Mutating an antibody Fv against a bacterial helix-turn-helix protein

The target was a helix-turn-helix protein from Gammaproteobacteria, possibly one domain of a larger chain. Its site consisted mainly of two helical stretches, with a loop following the second.

The target sequence was: MTISIQKHDTVVAGLMQDILRQAQDRGWSQGELAERASVPDSSISRIKRTGRADLATLARLASAVGLRLTLVPDSDFTEKLTRGDLF

The starting Fv was: VH: EVQLQESGAELMKPGASVKISCKATGYTITDYPMEWIKQRPGHSLEWIGEILIEAGETYYNEKVKGKVTFTADASSNTAYMQLSSLTSEDSAVYYCARADFGLAYWGQGTTLTVSS VL: DIELTQSPATLSVTPGDSVSLSCRASQSVYSFLHWYQQKSHESPRLLIKYASTLESGIPSRFSGSGSGTDFTLSINSVETEDFGVYFCQQVDNTPTTFGGGTKLDIK

Residues were numbered sequentially along each chain rather than by an antibody convention. All structures and binding effects described here came from computation, not from measurement. Each variant was built on, and compared with, the best design so far, called the template.

At the start, heavy-chain Phe101 in CDR-H3 lay against the target's Ala13, Met16, Gln17, Leu20, Ile47, Lys48 and Gly51, and made a main-chain hydrogen bond with Lys48. Heavy-chain Glu50, heavy-chain Glu57 and light-chain Asp92 formed salt bridges with the target's Arg49, Arg46 and Arg52, respectively.

The light-chain variant Tyr30→Leu/Ser31→Gly/Asn93→Lys showed a predicted gain in affinity. In CDR-L1, Tyr30 had only grazed the target's Asp9 and Arg52, whereas leucine packed against Asp9. Gly31 gave up the serine's hydrogen bonds to Asp9 and its contact with the target's Gln6, and position 93 in CDR-L3 stayed clear of the target. Better packing may have outweighed the lost bonds, although no mutation was tested alone. This variant became the template.

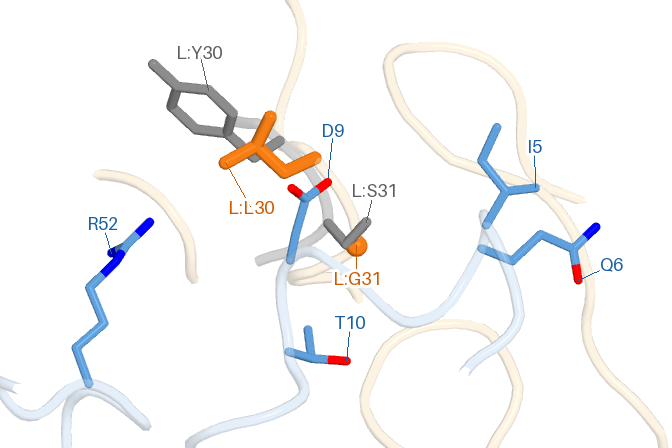
Light-chain Tyr30→Leu and Ser31→Gly are shown near the target's Gln6, Asp9, Thr10 and Arg52, with old side chains gray, new ones orange and target residues blue. Each close-up shows one of several predicted models, with close polar atoms joined by dashes; a bond that most other predictions lack is treated as absent in the text.

Carrying heavy-chain Leu52→Asp and light-chain Val91→Thr/Thr96→Arg, the Fv was probably a far weaker binder. Leu52 in CDR-H2 had brushed the target's Arg46 and Arg49, while neither CDR-L3 position had made a lasting contact. The variant could not be placed reliably on the target, leaving the cause unresolved.

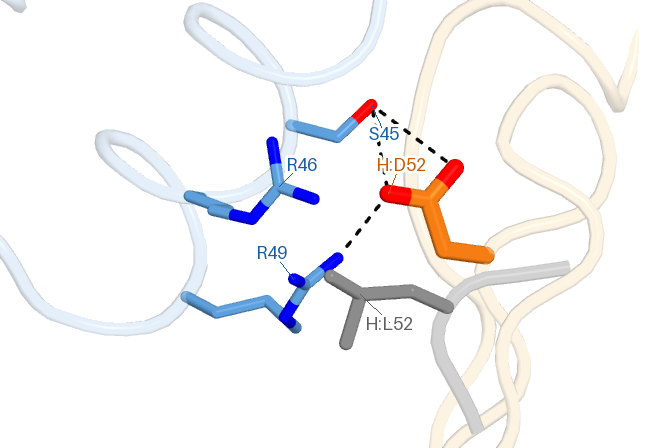
Heavy-chain Leu52→Asp is shown with the target's Ser45, Arg46 and Arg49.

For heavy-chain Leu52→Asp/Thr58→Ile/Ala99→Trp, modelled affinity was lower than the template's. Asp52 just reached the target's Ser45, and position 58 remained out of contact. Trp99 in CDR-H3 hydrogen-bonded to the backbone of the target's Lys48, and heavy-chain Tyr59 engaged the target's Arg49. However, heavy-chain Asp31 and Pro33 lost their packing on the target's Gln30 and Ser45, and the Glu57 salt bridge broke. The new contacts apparently did not repay these losses.

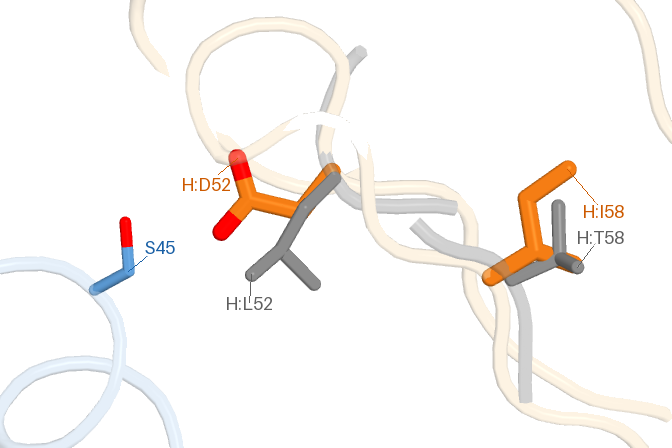
Heavy-chain Leu52→Asp and Thr58→Ile are shown with the target's Ser45, the old binder laid onto the new pose.

As a result of heavy-chain Pro33→Tyr/Phe101→Tyr and light-chain Phe32→His, predicted affinity decreased sharply. No dependable complex emerged. All three original residues had packed against the target: Pro33 on its Ser45, Phe101 in its largely hydrophobic patch, and Phe32 on its Asp9, Thr10 and Arg52. Burying a tyrosine hydroxyl at 101 may have been costly, but either of the other mutations could also have been responsible.

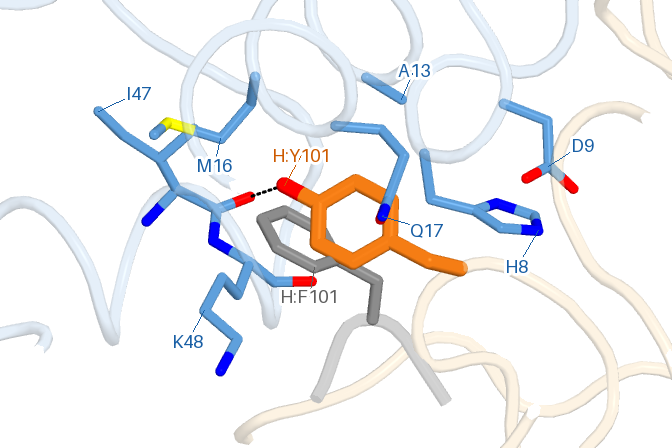
Heavy-chain Phe101→Tyr is shown among the target's Ala13, Met16, Gln17, Ile47 and Lys48.

The expected effect of heavy-chain Asp100→Glu/Phe101→Tyr and light-chain Phe32→Tyr on affinity was strongly detrimental. Asp100 had made only glancing contact with the target's Lys48, and the other two mutations added hydroxyls to packed rings. The binding position again became uncertain. Tyr101 was common to this variant and the last, but so was the loss of light-chain Phe32.

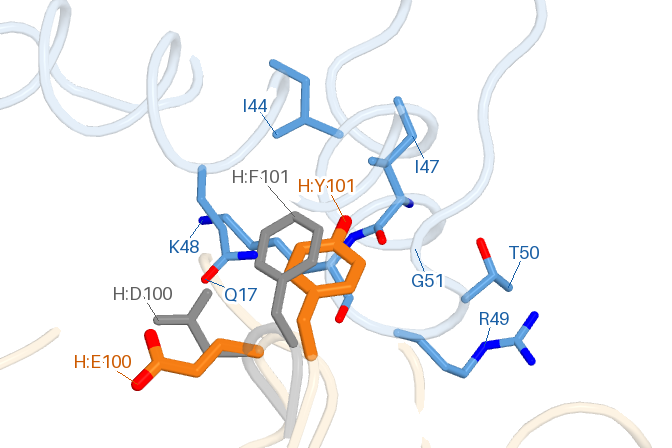
Heavy-chain Asp100→Glu and Phe101→Tyr, laid onto the template's pose, are shown near the target's Gln17, Ile47 and Lys48.

The heavy-chain variant Pro33→Ala/Ala99→Trp showed a computed loss in affinity. Alanine in CDR-H1 no longer reached the target's Ser45. Trp99 packed on the target's Arg49 and hydrogen-bonded to its backbone at Lys48 and Arg49, and light-chain Ala51 met the target's Gln6. Yet heavy-chain Asp31 left the target's Gln30, and light-chain Phe32 left its Asp9. Both tryptophan variants thus lost contacts elsewhere, suggesting that the large ring shifted the Fv.

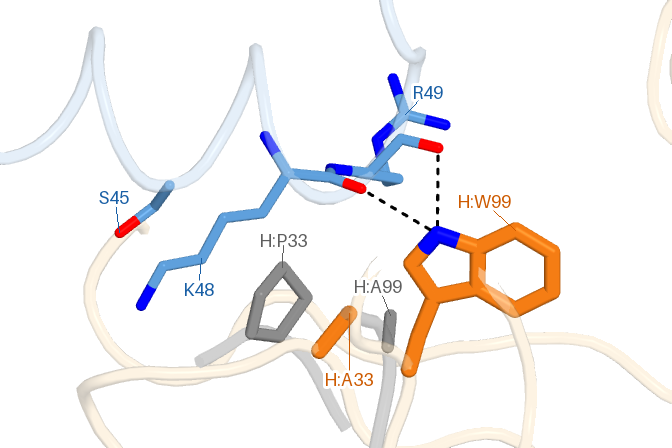
Heavy-chain Pro33→Ala and Ala99→Trp are shown beside the target's Ser45, Lys48 and Arg49.

With heavy-chain Leu52→Asp alone, the Fv was probably a much weaker binder. No credible binding mode remained. Aspartate might have seemed a good neighbour for the target's Arg46 and Arg49, but a short carboxylate is costly to strip of water unless it is well paired. That may have been the problem, although the leucine's light contacts did not explain so large an effect.

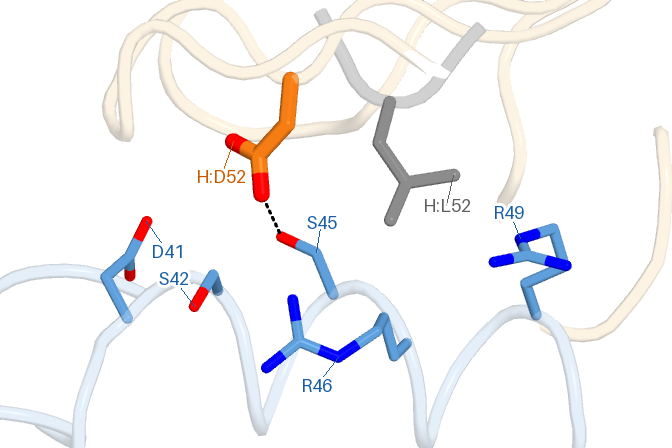
Heavy-chain Leu52→Asp is shown with the target's Asp41, Ser45, Arg46 and Arg49.

For heavy-chain Glu54→Ser, modelled affinity was higher than the template's. The CDR-H2 glutamate had placed a negative charge close to the target's Asp41. The small, neutral serine rested lightly against the target's Asp41, Ser42 and Ser45, and heavy-chain Asp31 gained a backbone hydrogen bond with Ser45. Relief of charge repulsion was the likely explanation, and the variant became the template.

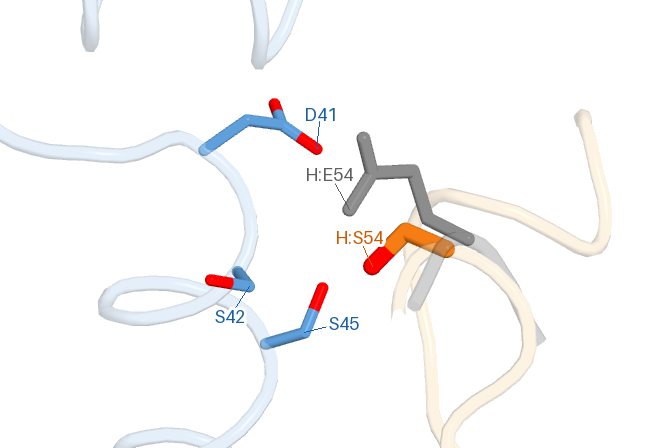
Heavy-chain Glu54→Ser is shown beside the target's Asp41, Ser42 and Ser45.

As a result of heavy-chain Pro33→Ser and light-chain Lys49→Asp/Tyr50→Val, predicted affinity fell steeply. The Fv found no well-defined position. Pro33 had packed on the target's Ser45, the framework residue Lys49 had hydrogen-bonded to its Gln17, and Tyr50 in CDR-L2 had covered its Thr10 and Ala13. Altering all three probably removed too much support, though their shares were unknown.

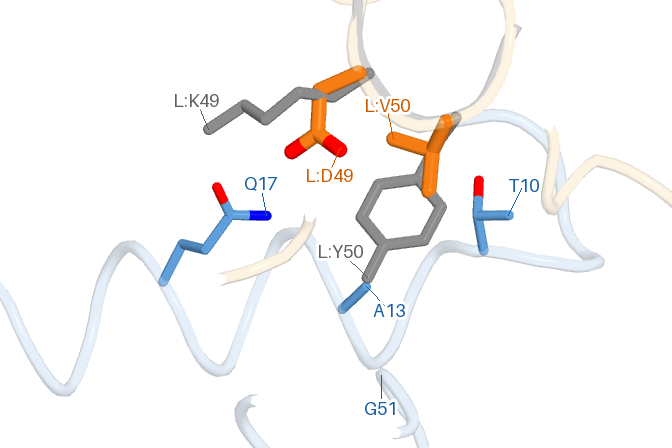
Light-chain Lys49→Asp and Tyr50→Val, laid onto the template's pose, are shown near the target's Thr10, Ala13 and Gln17.

The expected effect of heavy-chain Ser54→Tyr and light-chain Tyr50→Asn on affinity was severely detrimental. No trustworthy complex was obtained. A bulky ring at 54 may have crowded the target's Asp41, Ser42 and Ser45, while asparagine at 50 offered less surface to its Thr10 and Ala13. Either could have accounted for the result.

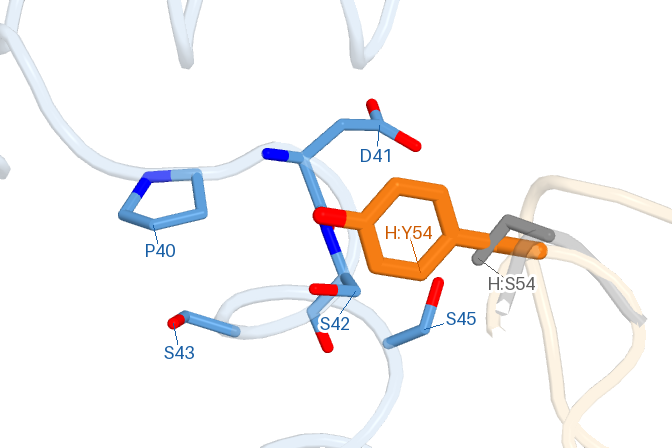
Heavy-chain Ser54→Tyr, laid onto the template's pose, is shown near the target's Asp41, Ser42 and Ser45.

The heavy-chain variant Tyr32→Asn/Tyr59→Asp showed a computed gain in affinity. Tyr32 in CDR-H1 had simply packed on the target's Lys48, whereas asparagine kept that packing and added a hydrogen bond, an interaction well suited to a small amide. Position 59 made no steady contact before or after. The new bond was a plausible cause, but a longer-range attraction between Asp59 and the target's arginines could not be excluded. Both mutations entered the template.

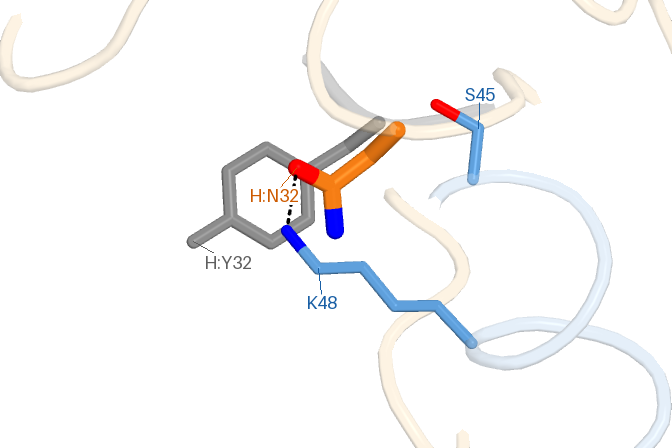
Heavy-chain Tyr32→Asn is shown with the target's Ser45 and Lys48.

Carrying heavy-chain Ala99→Asn and light-chain Lys49→Gln/Thr94→Ile, the Fv was probably a stronger binder. Ala99 had packed on the target's Arg49, while asparagine only skimmed Lys48 and Arg49. Gln49 preserved the hydrogen bond to the target's Gln17 without a charge, and Ile94 in CDR-L3, like the threonine, scarcely met the target's Arg49. Light-chain Asp92 lost a backbone hydrogen bond with the target's Arg52. These contacts did not explain the gain. All three mutations were carried forward.

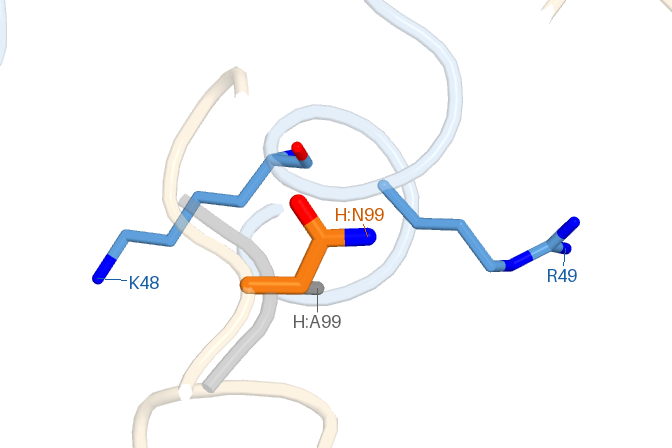
Heavy-chain Ala99→Asn is shown beside the target's Lys48 and Arg49.

For heavy-chain Phe101→Glu and light-chain Ile94→Tyr, modelled affinity was far lower than the template's. The complex could no longer be modelled with confidence. Ile94 had been peripheral, whereas glutamate at 101 would have brought a charge against the target's Met16, Leu20 and Ile47. That mismatch was the likelier cause, although it was not isolated.

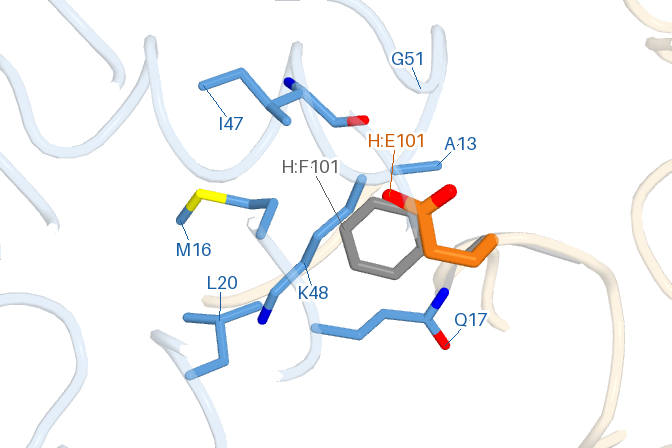
Heavy-chain Phe101→Glu, laid onto the template's pose, is shown among the target's Ala13, Met16, Leu20 and Ile47.

As a result of heavy-chain Phe101→Trp, predicted affinity decreased. Tryptophan retained most of the phenylalanine's packing but lost the contact with the target's Gly51 and the main-chain hydrogen bond with its Lys48. Heavy-chain Asp31 also lost its bond with the target's Ser45. The larger ring apparently displaced the loop, suggesting that size mattered here as well as hydrophobicity.

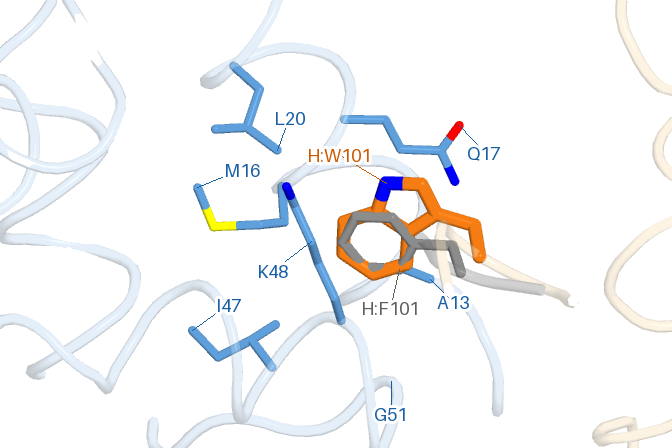
Heavy-chain Phe101→Trp is shown among the target's Met16, Leu20, Ile47, Lys48 and Gly51.

The expected effect of heavy-chain Leu52→Asp/Asn99→Met and light-chain Leu30→Lys on affinity was detrimental. Asp52 exchanged packing on the target's Ser45 and Arg46 for a hydrogen bond to Ser45, and Met99 packed on the target's Lys48 and Arg49. Lys30 still lay against the target's Asp9 but brought a positive charge near its Arg52. Heavy-chain Asp31 moved away from the like charge of the target's Asp41 but lost backbone hydrogen bonds with Ser45 and Lys48. The lost contacts and new repulsion probably outweighed the gains.

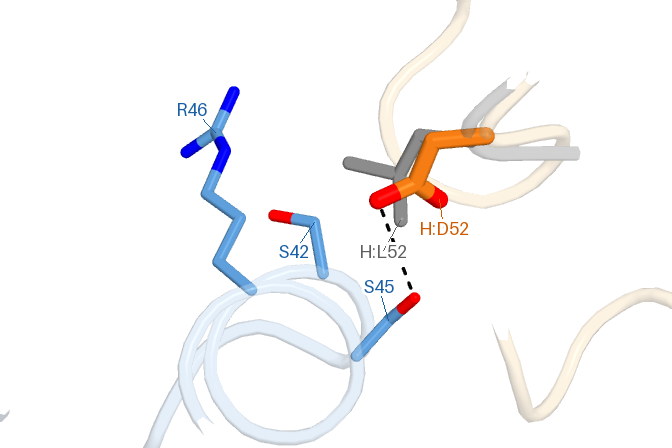
Heavy-chain Leu52→Asp is shown with the target's Ser42, Ser45 and Arg46.

The best design therefore combined heavy-chain Tyr32→Asn/Glu54→Ser/Tyr59→Asp/Ala99→Asn with light-chain Tyr30→Leu/Ser31→Gly/Lys49→Gln/Asn93→Lys/Thr94→Ile. It was predicted to bind far better than the starting Fv, with a confidently modelled interface.

Its sequence was: VH: EVQLQESGAELMKPGASVKISCKATGYTITDNPMEWIKQRPGHSLEWIGEILISAGETDYNEKVKGKVTFTADASSNTAYMQLSSLTSEDSAVYYCARNDFGLAYWGQGTTLTVSS VL: DIELTQSPATLSVTPGDSVSLSCRASQSVLGFLHWYQQKSHESPRLLIQYASTLESGIPSRFSGSGSGTDFTLSINSVETEDFGVYFCQQVDKIPTTFGGGTKLDIK

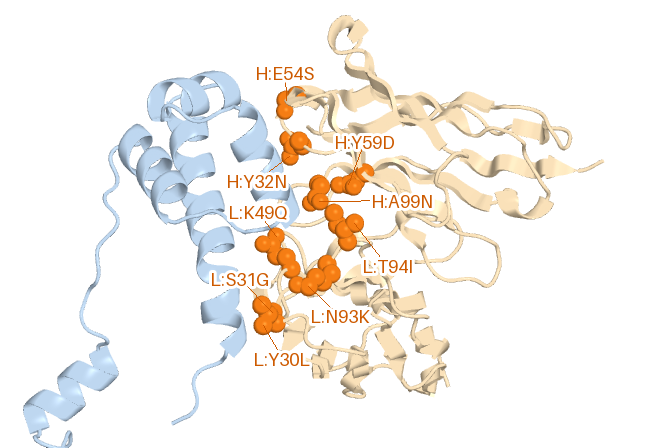
The final complex is shown with the target pale blue, the binder pale orange and side chains that differ from the start as orange spheres.

The predictions favored an interface centred on phenylalanine at heavy-chain 101, packed against the target's Met16, Leu20 and Ile47 and anchored by a main-chain bond to Lys48. Around it, the favored design paired the target's arginines with acids at heavy-chain 50 and 57 and light-chain 92. It addressed the target's Gln30, Ser45, Arg46 and Lys48 with heavy-chain Asp31, Asn32, Pro33 and Leu52, and placed a small, neutral residue at heavy-chain 54. The light chain covered the target's Asp9, Thr10 and Ala13 with Leu30, Gly31, Phe32 and Tyr50, and supplied a hydrogen-bond partner for Gln17 at 49.

Single mutations argued against aspartate at heavy-chain 52, a negative charge at 54 beside the target's Asp41, and a larger ring at 101. Less certainly, because they were tested only in combination, the predictions also disfavored polar groups at heavy-chain 101, bulk at heavy-chain 54 or 99, a positive charge at light-chain 30, and replacement of heavy-chain Pro33 or light-chain Phe32 and Tyr50.